A minibinder at the surface of an Acinetobacter DUF6966 protein

The starting design, a 66-residue minibinder, lays its first helix and the preceding loop against a DUF6966 domain-containing protein from Acinetobacter. All structures and binding effects described here come from computation, not experiment.

Target: MENESLESIIEKLIALFEEFDLKNWEKAYSDMLLCLKEDPEYAKYQLRINFGGMGSFNDLILHRDGVPLIEENDYLNELRKQLYAYLT

Starting binder: PAFLYEGYDSPAEAYREDMKLKIIYLMMTARRDGEPPPFSREDLEFLADLIRDDPEDARRLFEAAQ

Modelled complex:
Amino acid sequence: MENESLESIIEKLIALFEEFDLKNWEKAYSDMLLCLKEDPEYAKYQLRINFGGMGSFNDLILHRDGVPLIEENDYLNELRKQLYAYLT
Amino acid sequence: PAFLYEGYDSPAEAYREDMKLKIIYLMMTARRDGEPPPFSREDLEFLADLIRDDPEDARRLFEAAQ
Repeated sequence: MENESLESIIEKLIALFEEFDLKNWEKAYSDMLLCLKEDPEYAKYQLRINFGGMGSFNDLILHRDGVPLIEENDYLNELRKQLYAYLT
Repeated sequence: PAFLYEGYDSPAEAYREDMKLKIIYLMMTARRDGEPPPFSREDLEFLADLIRDDPEDARRLFEAAQ
């Protein structure tokens, strides 16, 4: 079952970005999902560097009106962990 | 890349706001779970800097985590 793999994780992340109107993250990850089929090593490298740097994907906290959401961030943390495992 | 700065003027502003939210989240979930907050060294250094440089914002952060 390949679809719970890297592609499925990215699709779930895109859905979260759409839900929270994070258009730049949504577009970036949608682009990498498409790129994964044509140049998987490039796509993985680009996703991997998102875990480093100030204000990176690793720093993202889902919130509404400045208040962090609990269950949604627990889910995001699980997806980040799964994604990182595929990229390393 | 520009997508790292969703709704902020700079990477430093994005980081600052995300770090505040992260710390609130960690405190809230730690209280839910009955555990001490799992602050990293980076989290603690940020808190120390915030308390020193902007104590009213630090107070607001701790109040939001109540």

The binder's loop meets target residues Leu22 to Trp25, while its first helix runs from target Met54 and Asp59, across Ile61, Pro68 and Ile70, to Asp74 and Asn77. Every mutation is in the binder, and each variant is built on and compared with the best design so far.

The first variant carries p.Pro11Thr, p.Tyr25Trp and p.Met28Tyr. Pro11 grazes target Met54, Tyr25 hydrogen-bonds to target Asp74 and Asn77, and Met28 rests on target Ile70. Predicted binding deteriorates sharply. No reliable pose emerges, though losing the tyrosine hydroxyl and crowding the helix face are plausible causes.

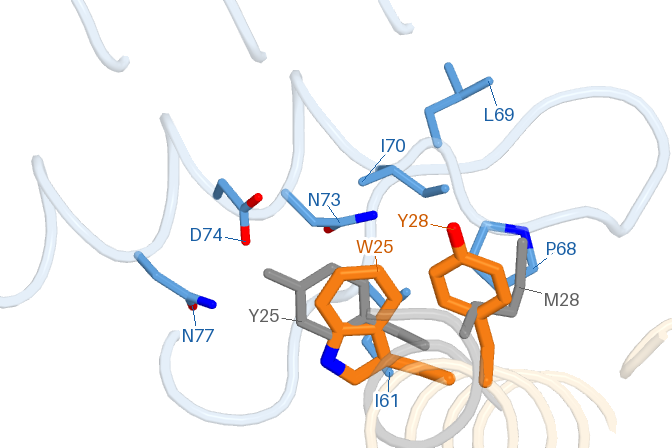
Mutations p.Tyr25Trp and p.Met28Tyr near target Ile70, Asp74 and Asn77, with old side chains gray, new ones orange and target residues blue. In every panel, a dashed line is a polar contact in that particular model; only those that persist from model to model count as bonds in the text.

For p.Tyr15Ile with p.Asp18Thr, at positions touching target Met54 and Asp59 respectively, predicted binding is higher. Both contacts persist, and binder Lys22 gains a salt bridge to target Asp59. Removing a negative charge beside that aspartate probably helps, although the two effects cannot be separated. Both mutations are kept.

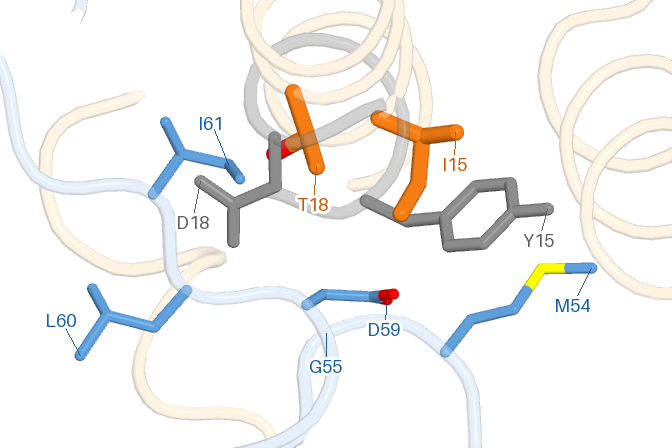
Mutations p.Tyr15Ile and p.Asp18Thr beside target Met54 and Asp59.

Next come p.Leu21Tyr, p.Glu56Trp and p.Arg59Asn. Leu21 lies against target Ile61, His63, Gly66 and Pro68, Glu56 touches target Met54, and Arg59 pairs with target Asp59. In the model, the binder is left much worse at binding. Tyr21 keeps all of leucine's partners while Trp56 and Asn59 disengage, suggesting that the cost lies in the third helix.

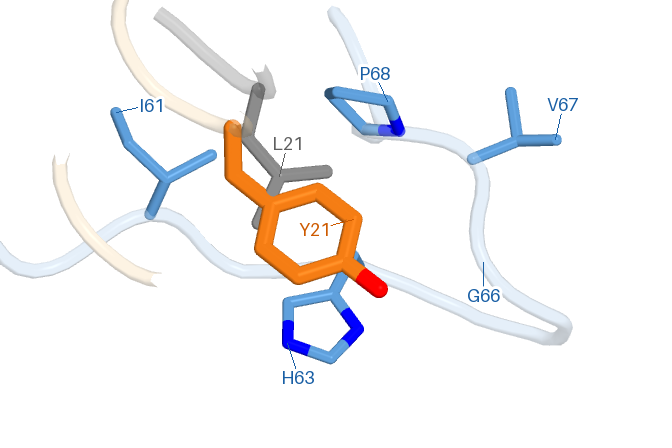
Mutation p.Leu21Tyr among target Ile61, His63, Gly66 and Pro68.

The pair p.Tyr5His and p.Tyr25Gln replaces two tyrosines, one against target Met54 and Gly55, the other reaching target Asp74 and Asn77. This variant is predicted to bind far more loosely. His5 has no lasting partner, and Gln25 retains only target Pro68. The smaller side chains apparently cannot match tyrosine's combination of packing and hydrogen bonding.

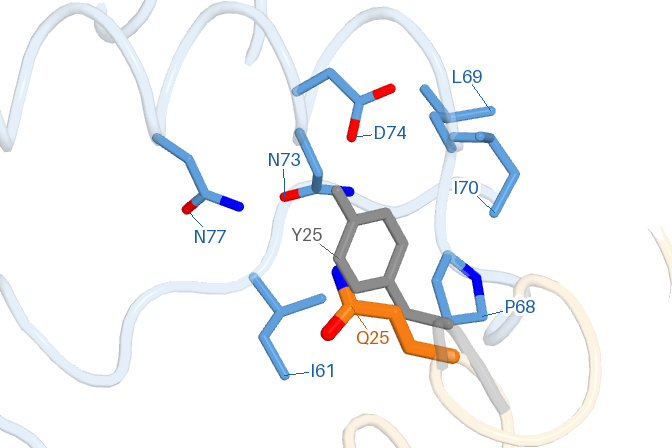
Mutation p.Tyr25Gln near target Pro68, Asp74 and Asn77.

Mutations p.Leu4Ile and p.Glu63Gly alter a leucine that touches target Gly55, Asp59 and Leu60, and a glutamate close to target Asp59. Bearing them, the binder is expected to bind less strongly. Ile4 moves to target Trp25, losing a backbone hydrogen bond to target Gly55. Gly63 removes a like charge but may loosen its helix. Neither mutation is kept.

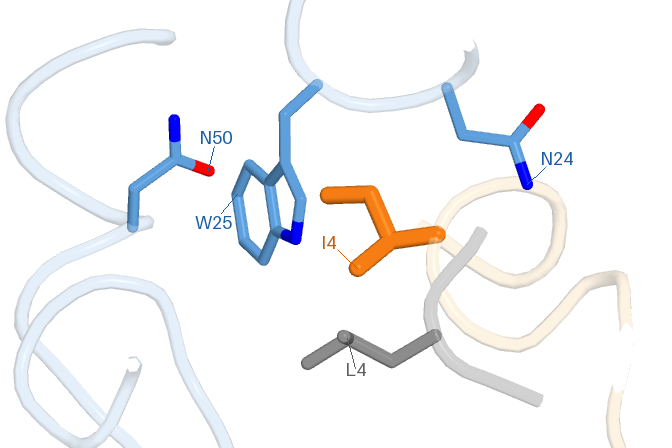
Mutation p.Leu4Ile near target Asn24 and Trp25, with the old binder laid onto the new pose.

With p.Leu44Arg and p.Glu63Ala, which replace a leucine lacking stable target contacts and that same glutamate, computed binding improves. Neither new residue holds the target, though the backbone of binder Leu4 gains a hydrogen bond to target Asn24. Alanine may relieve repulsion while preserving the helix, and arginine may suit this acidic target. Both are carried forward.

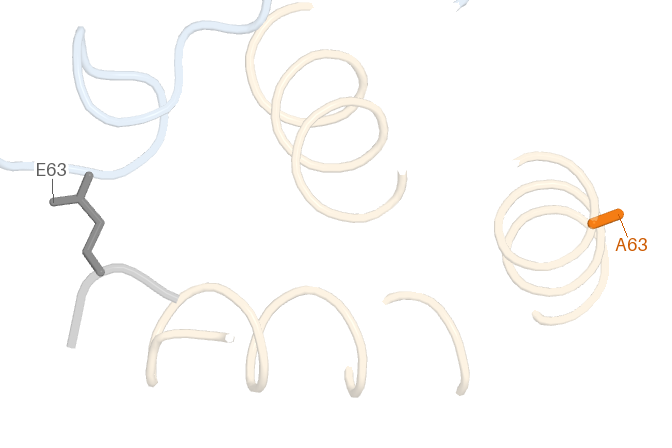
Mutation p.Glu63Ala, with the old binder laid onto the new pose and no target residue close enough to draw.

Another variant combines p.Glu6Lys, p.Leu21Asn and p.Ile24Val. Glu6 hydrogen-bonds to target Asn24, while Leu21 and Ile24 share target Pro68. Modelled binding deteriorates greatly, and the binder cannot be placed reliably. Reversing the loop's charge or thinning the hydrophobic cover over the proline could each contribute.

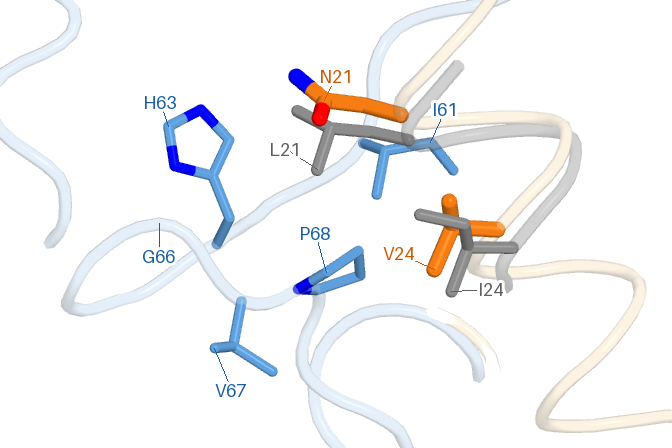
Mutations p.Leu21Asn and p.Ile24Val near target Ile61 and Pro68.

For p.Leu21Tyr, p.Met28Val and p.Leu61Val, the old residues lie on the target's Ile61–Pro68 loop, on target Ile70 and out of steady contact, respectively. Predicted binding is higher. Tyr21 and Val28 keep the same partners, so the contacts do not explain the gain, though a ring may cover the loop more fully. All three join the best design so far.

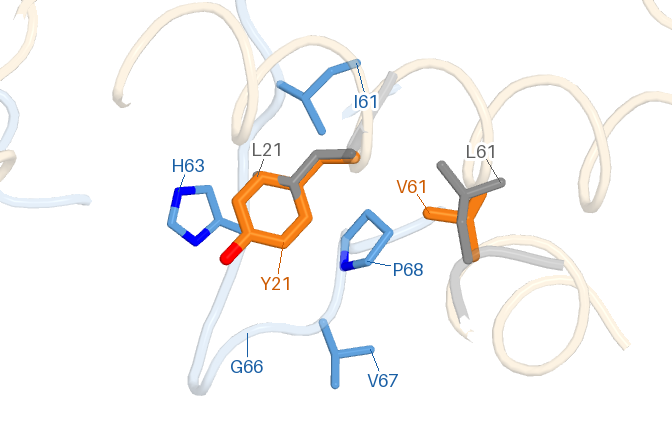
Mutations p.Leu21Tyr and p.Leu61Val, with target Ile61, His63, Gly66 and Pro68.

Mutations p.Ile15Tyr and p.Phe62Leu change a residue on target Met54 and one with no regular target partner. They appear to leave the modelled binder much worse at binding. Tyr15 still meets the methionine, but binder Met19 no longer does. The ring may displace its neighbour, or Leu62 may disturb the binder's own packing.

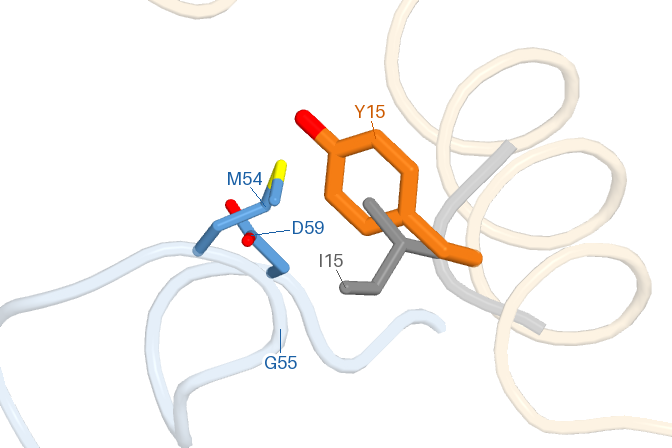
Mutation p.Ile15Tyr beside target Met54.

The mutations p.Tyr21Trp, p.Tyr25Phe and p.Arg32Lys affect the ring on the target's Ile61–Pro68 loop, the hydrogen bonds to target Asp74 and Asn77, and a salt bridge to target Asp74. The prediction is much looser binding. Trp21 gains a hydrogen bond to target His63, but Phe25 lacks the hydroxyl and Lys32 loses the bridge. Those polar losses probably outweigh the gain.

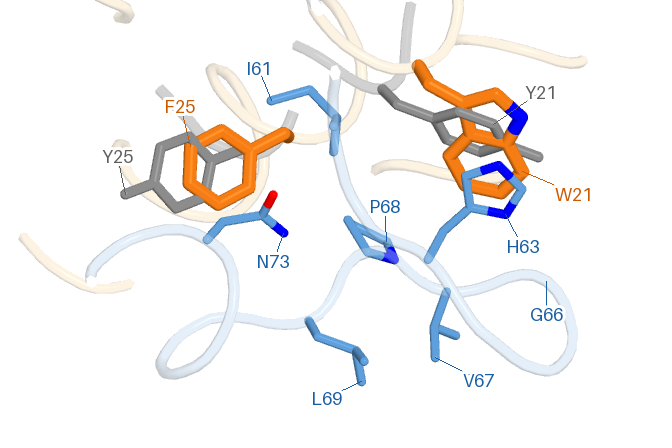
Mutations p.Tyr25Phe and p.Tyr21Trp near target His63, Pro68 and Asn73.

A further variant has p.Tyr5Leu, p.Ile15Ser and p.Glu42Val. Tyr5 now rests on target Trp25 and hydrogen-bonds to the backbone of target Gly55 and Ser56, Ile15 covers target Met54, and Glu42 lies near target Asp59. This binder is expected to bind far less strongly. Leu5 disengages, while Ser15 and Val42 only brush the target. Removing a like charge seemingly cannot offset the lost packing.

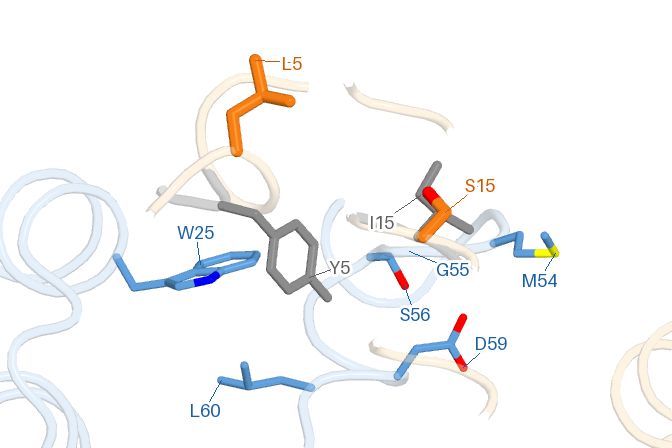
Mutations p.Tyr5Leu and p.Ile15Ser near target Trp25, Met54, Gly55 and Ser56.

With p.Glu6Arg and p.Tyr21Ile, replacing a glutamate bonded to the backbone of target Lys23 and Asn24 and the ring on the target's Ile61–Pro68 loop, computed binding deteriorates markedly. The pose shifts, Arg6 disengages and Ile21 misses target Gly66. Arginine cannot accept hydrogen bonds from backbone amides as a carboxylate can, which may unsettle the binder's loop.

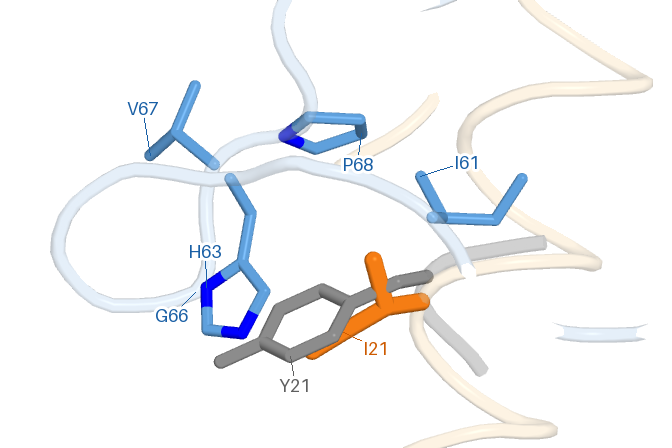
Mutation p.Tyr21Ile among target Ile61, His63, Gly66 and Pro68.

Together, p.Ile15Tyr and p.Tyr21Leu restore the starting residues at target Met54 and the target's Ile61–Pro68 loop. Predicted binding is lower. Leu21 misses target Gly66, and binder Leu4 trades target Asn24, Trp25 and Ala28 for Gly55. This supports Ile15 and Tyr21 as a pair without isolating either.

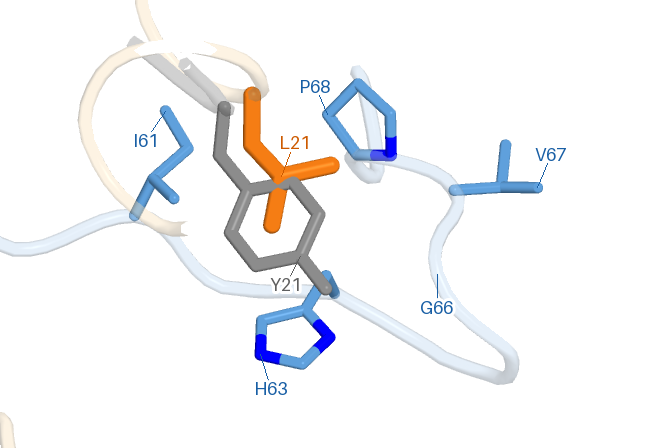
Mutation p.Tyr21Leu among target Ile61, His63, Gly66 and Pro68.

The combination p.Ile15Phe, p.Tyr21His and p.Val28Met alters those two sites and the contact with target Ile70. The model finds it much worse at binding. Phe15 and Met28 keep their partners, but His21 gives up target Pro68 while hydrogen-bonding to the backbone of target Gly66. Binder Leu4 moves again, perhaps in response to a ring at position 15.

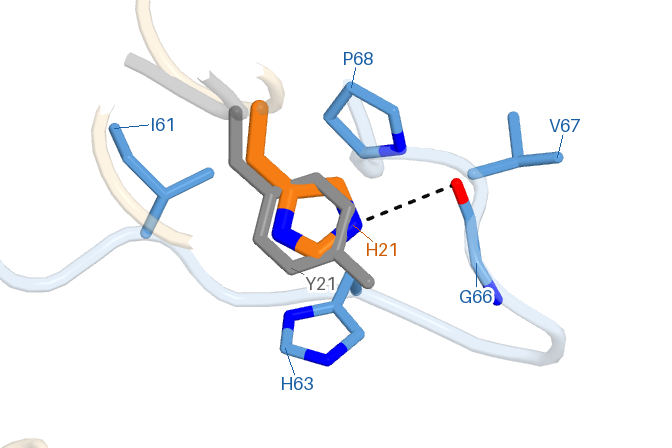
Mutation p.Tyr21His near target His63, Gly66 and Pro68.

Mutations p.Glu6Asp and p.Val28Lys replace the residues on target Lys23 and Asn24 and on target Ile70. This variant is predicted to bind much like the best design so far. Asp6 only skims target Asn24, and Lys28 still lies along target Ile70, presumably through its hydrocarbon stem. Both changes may be tolerated, or their effects may cancel. Neither is kept.

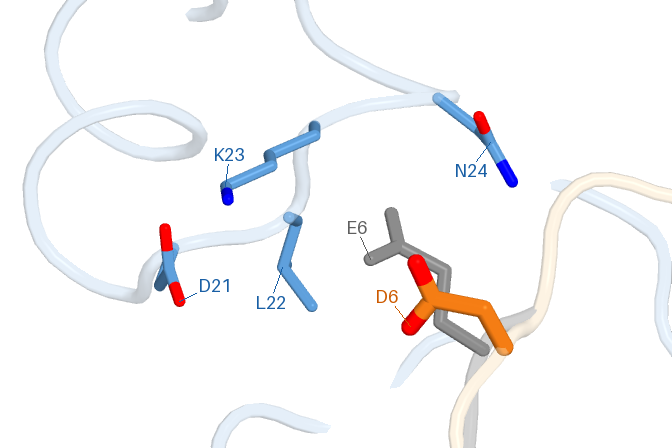
Mutation p.Glu6Asp near target Lys23 and Asn24.

Mutations p.Ile15Val, p.Lys22Tyr and p.Arg32Glu change the residue on target Met54 and those forming salt bridges to target Asp59 and Asp74. Bearing them, the binder is expected to bind far less strongly, and no dependable pose is found. Losing both positive charges, and setting a glutamate opposite an aspartate, is a likely cause.

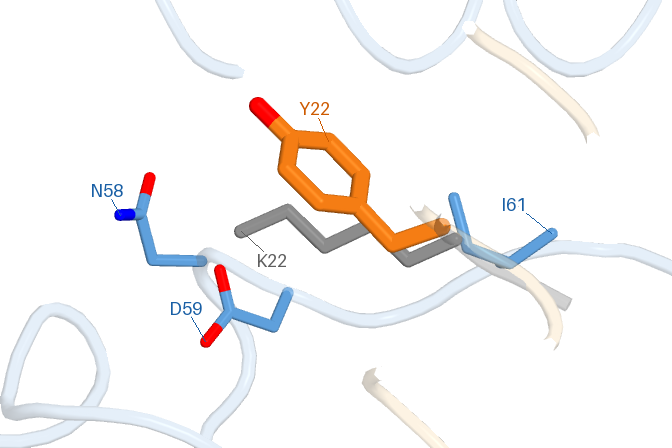
Mutation p.Lys22Tyr near target Asp59 and Ile61.

The best design overall carries p.Tyr15Ile, p.Asp18Thr, p.Leu21Tyr, p.Met28Val, p.Leu44Arg, p.Leu61Val and p.Glu63Ala. It is predicted to bind far better than the start, with a confidently modelled interface.

Final binder: PAFLYEGYDSPAEAIRETMKYKIIYLMVTARRDGEPPPFSREDREFLADLIRDDPEDARRVFAAAQ

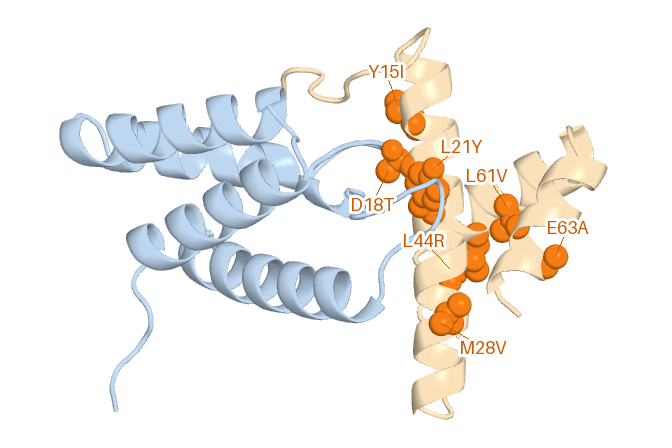
The final complex, with the target pale blue, the binder pale orange and side chains that differ from the start as orange spheres.

Although no mutation is tested alone, the predictions favor a first helix with hydrophobic contacts flanked by positive charges. Binder Ile15 and Met19 cover target Met54, Tyr21 and Ile24 meet target Pro68, and Tyr25 reaches target Asp74 and Asn77 with its hydroxyl. Binder Lys22 and Arg32 pair with target Asp59 and Asp74, while position 28, on target Ile70, seems more permissive. In the binder's loop, the predictions favor Leu4 and Tyr5 against target Trp25 and an acidic residue at position 6. They favor neutral residues over acids at binder positions 18 and 63, and weigh against rings at 15, positive charge at 6, and loss of either salt bridge or the tyrosines at 5, 21 and 25.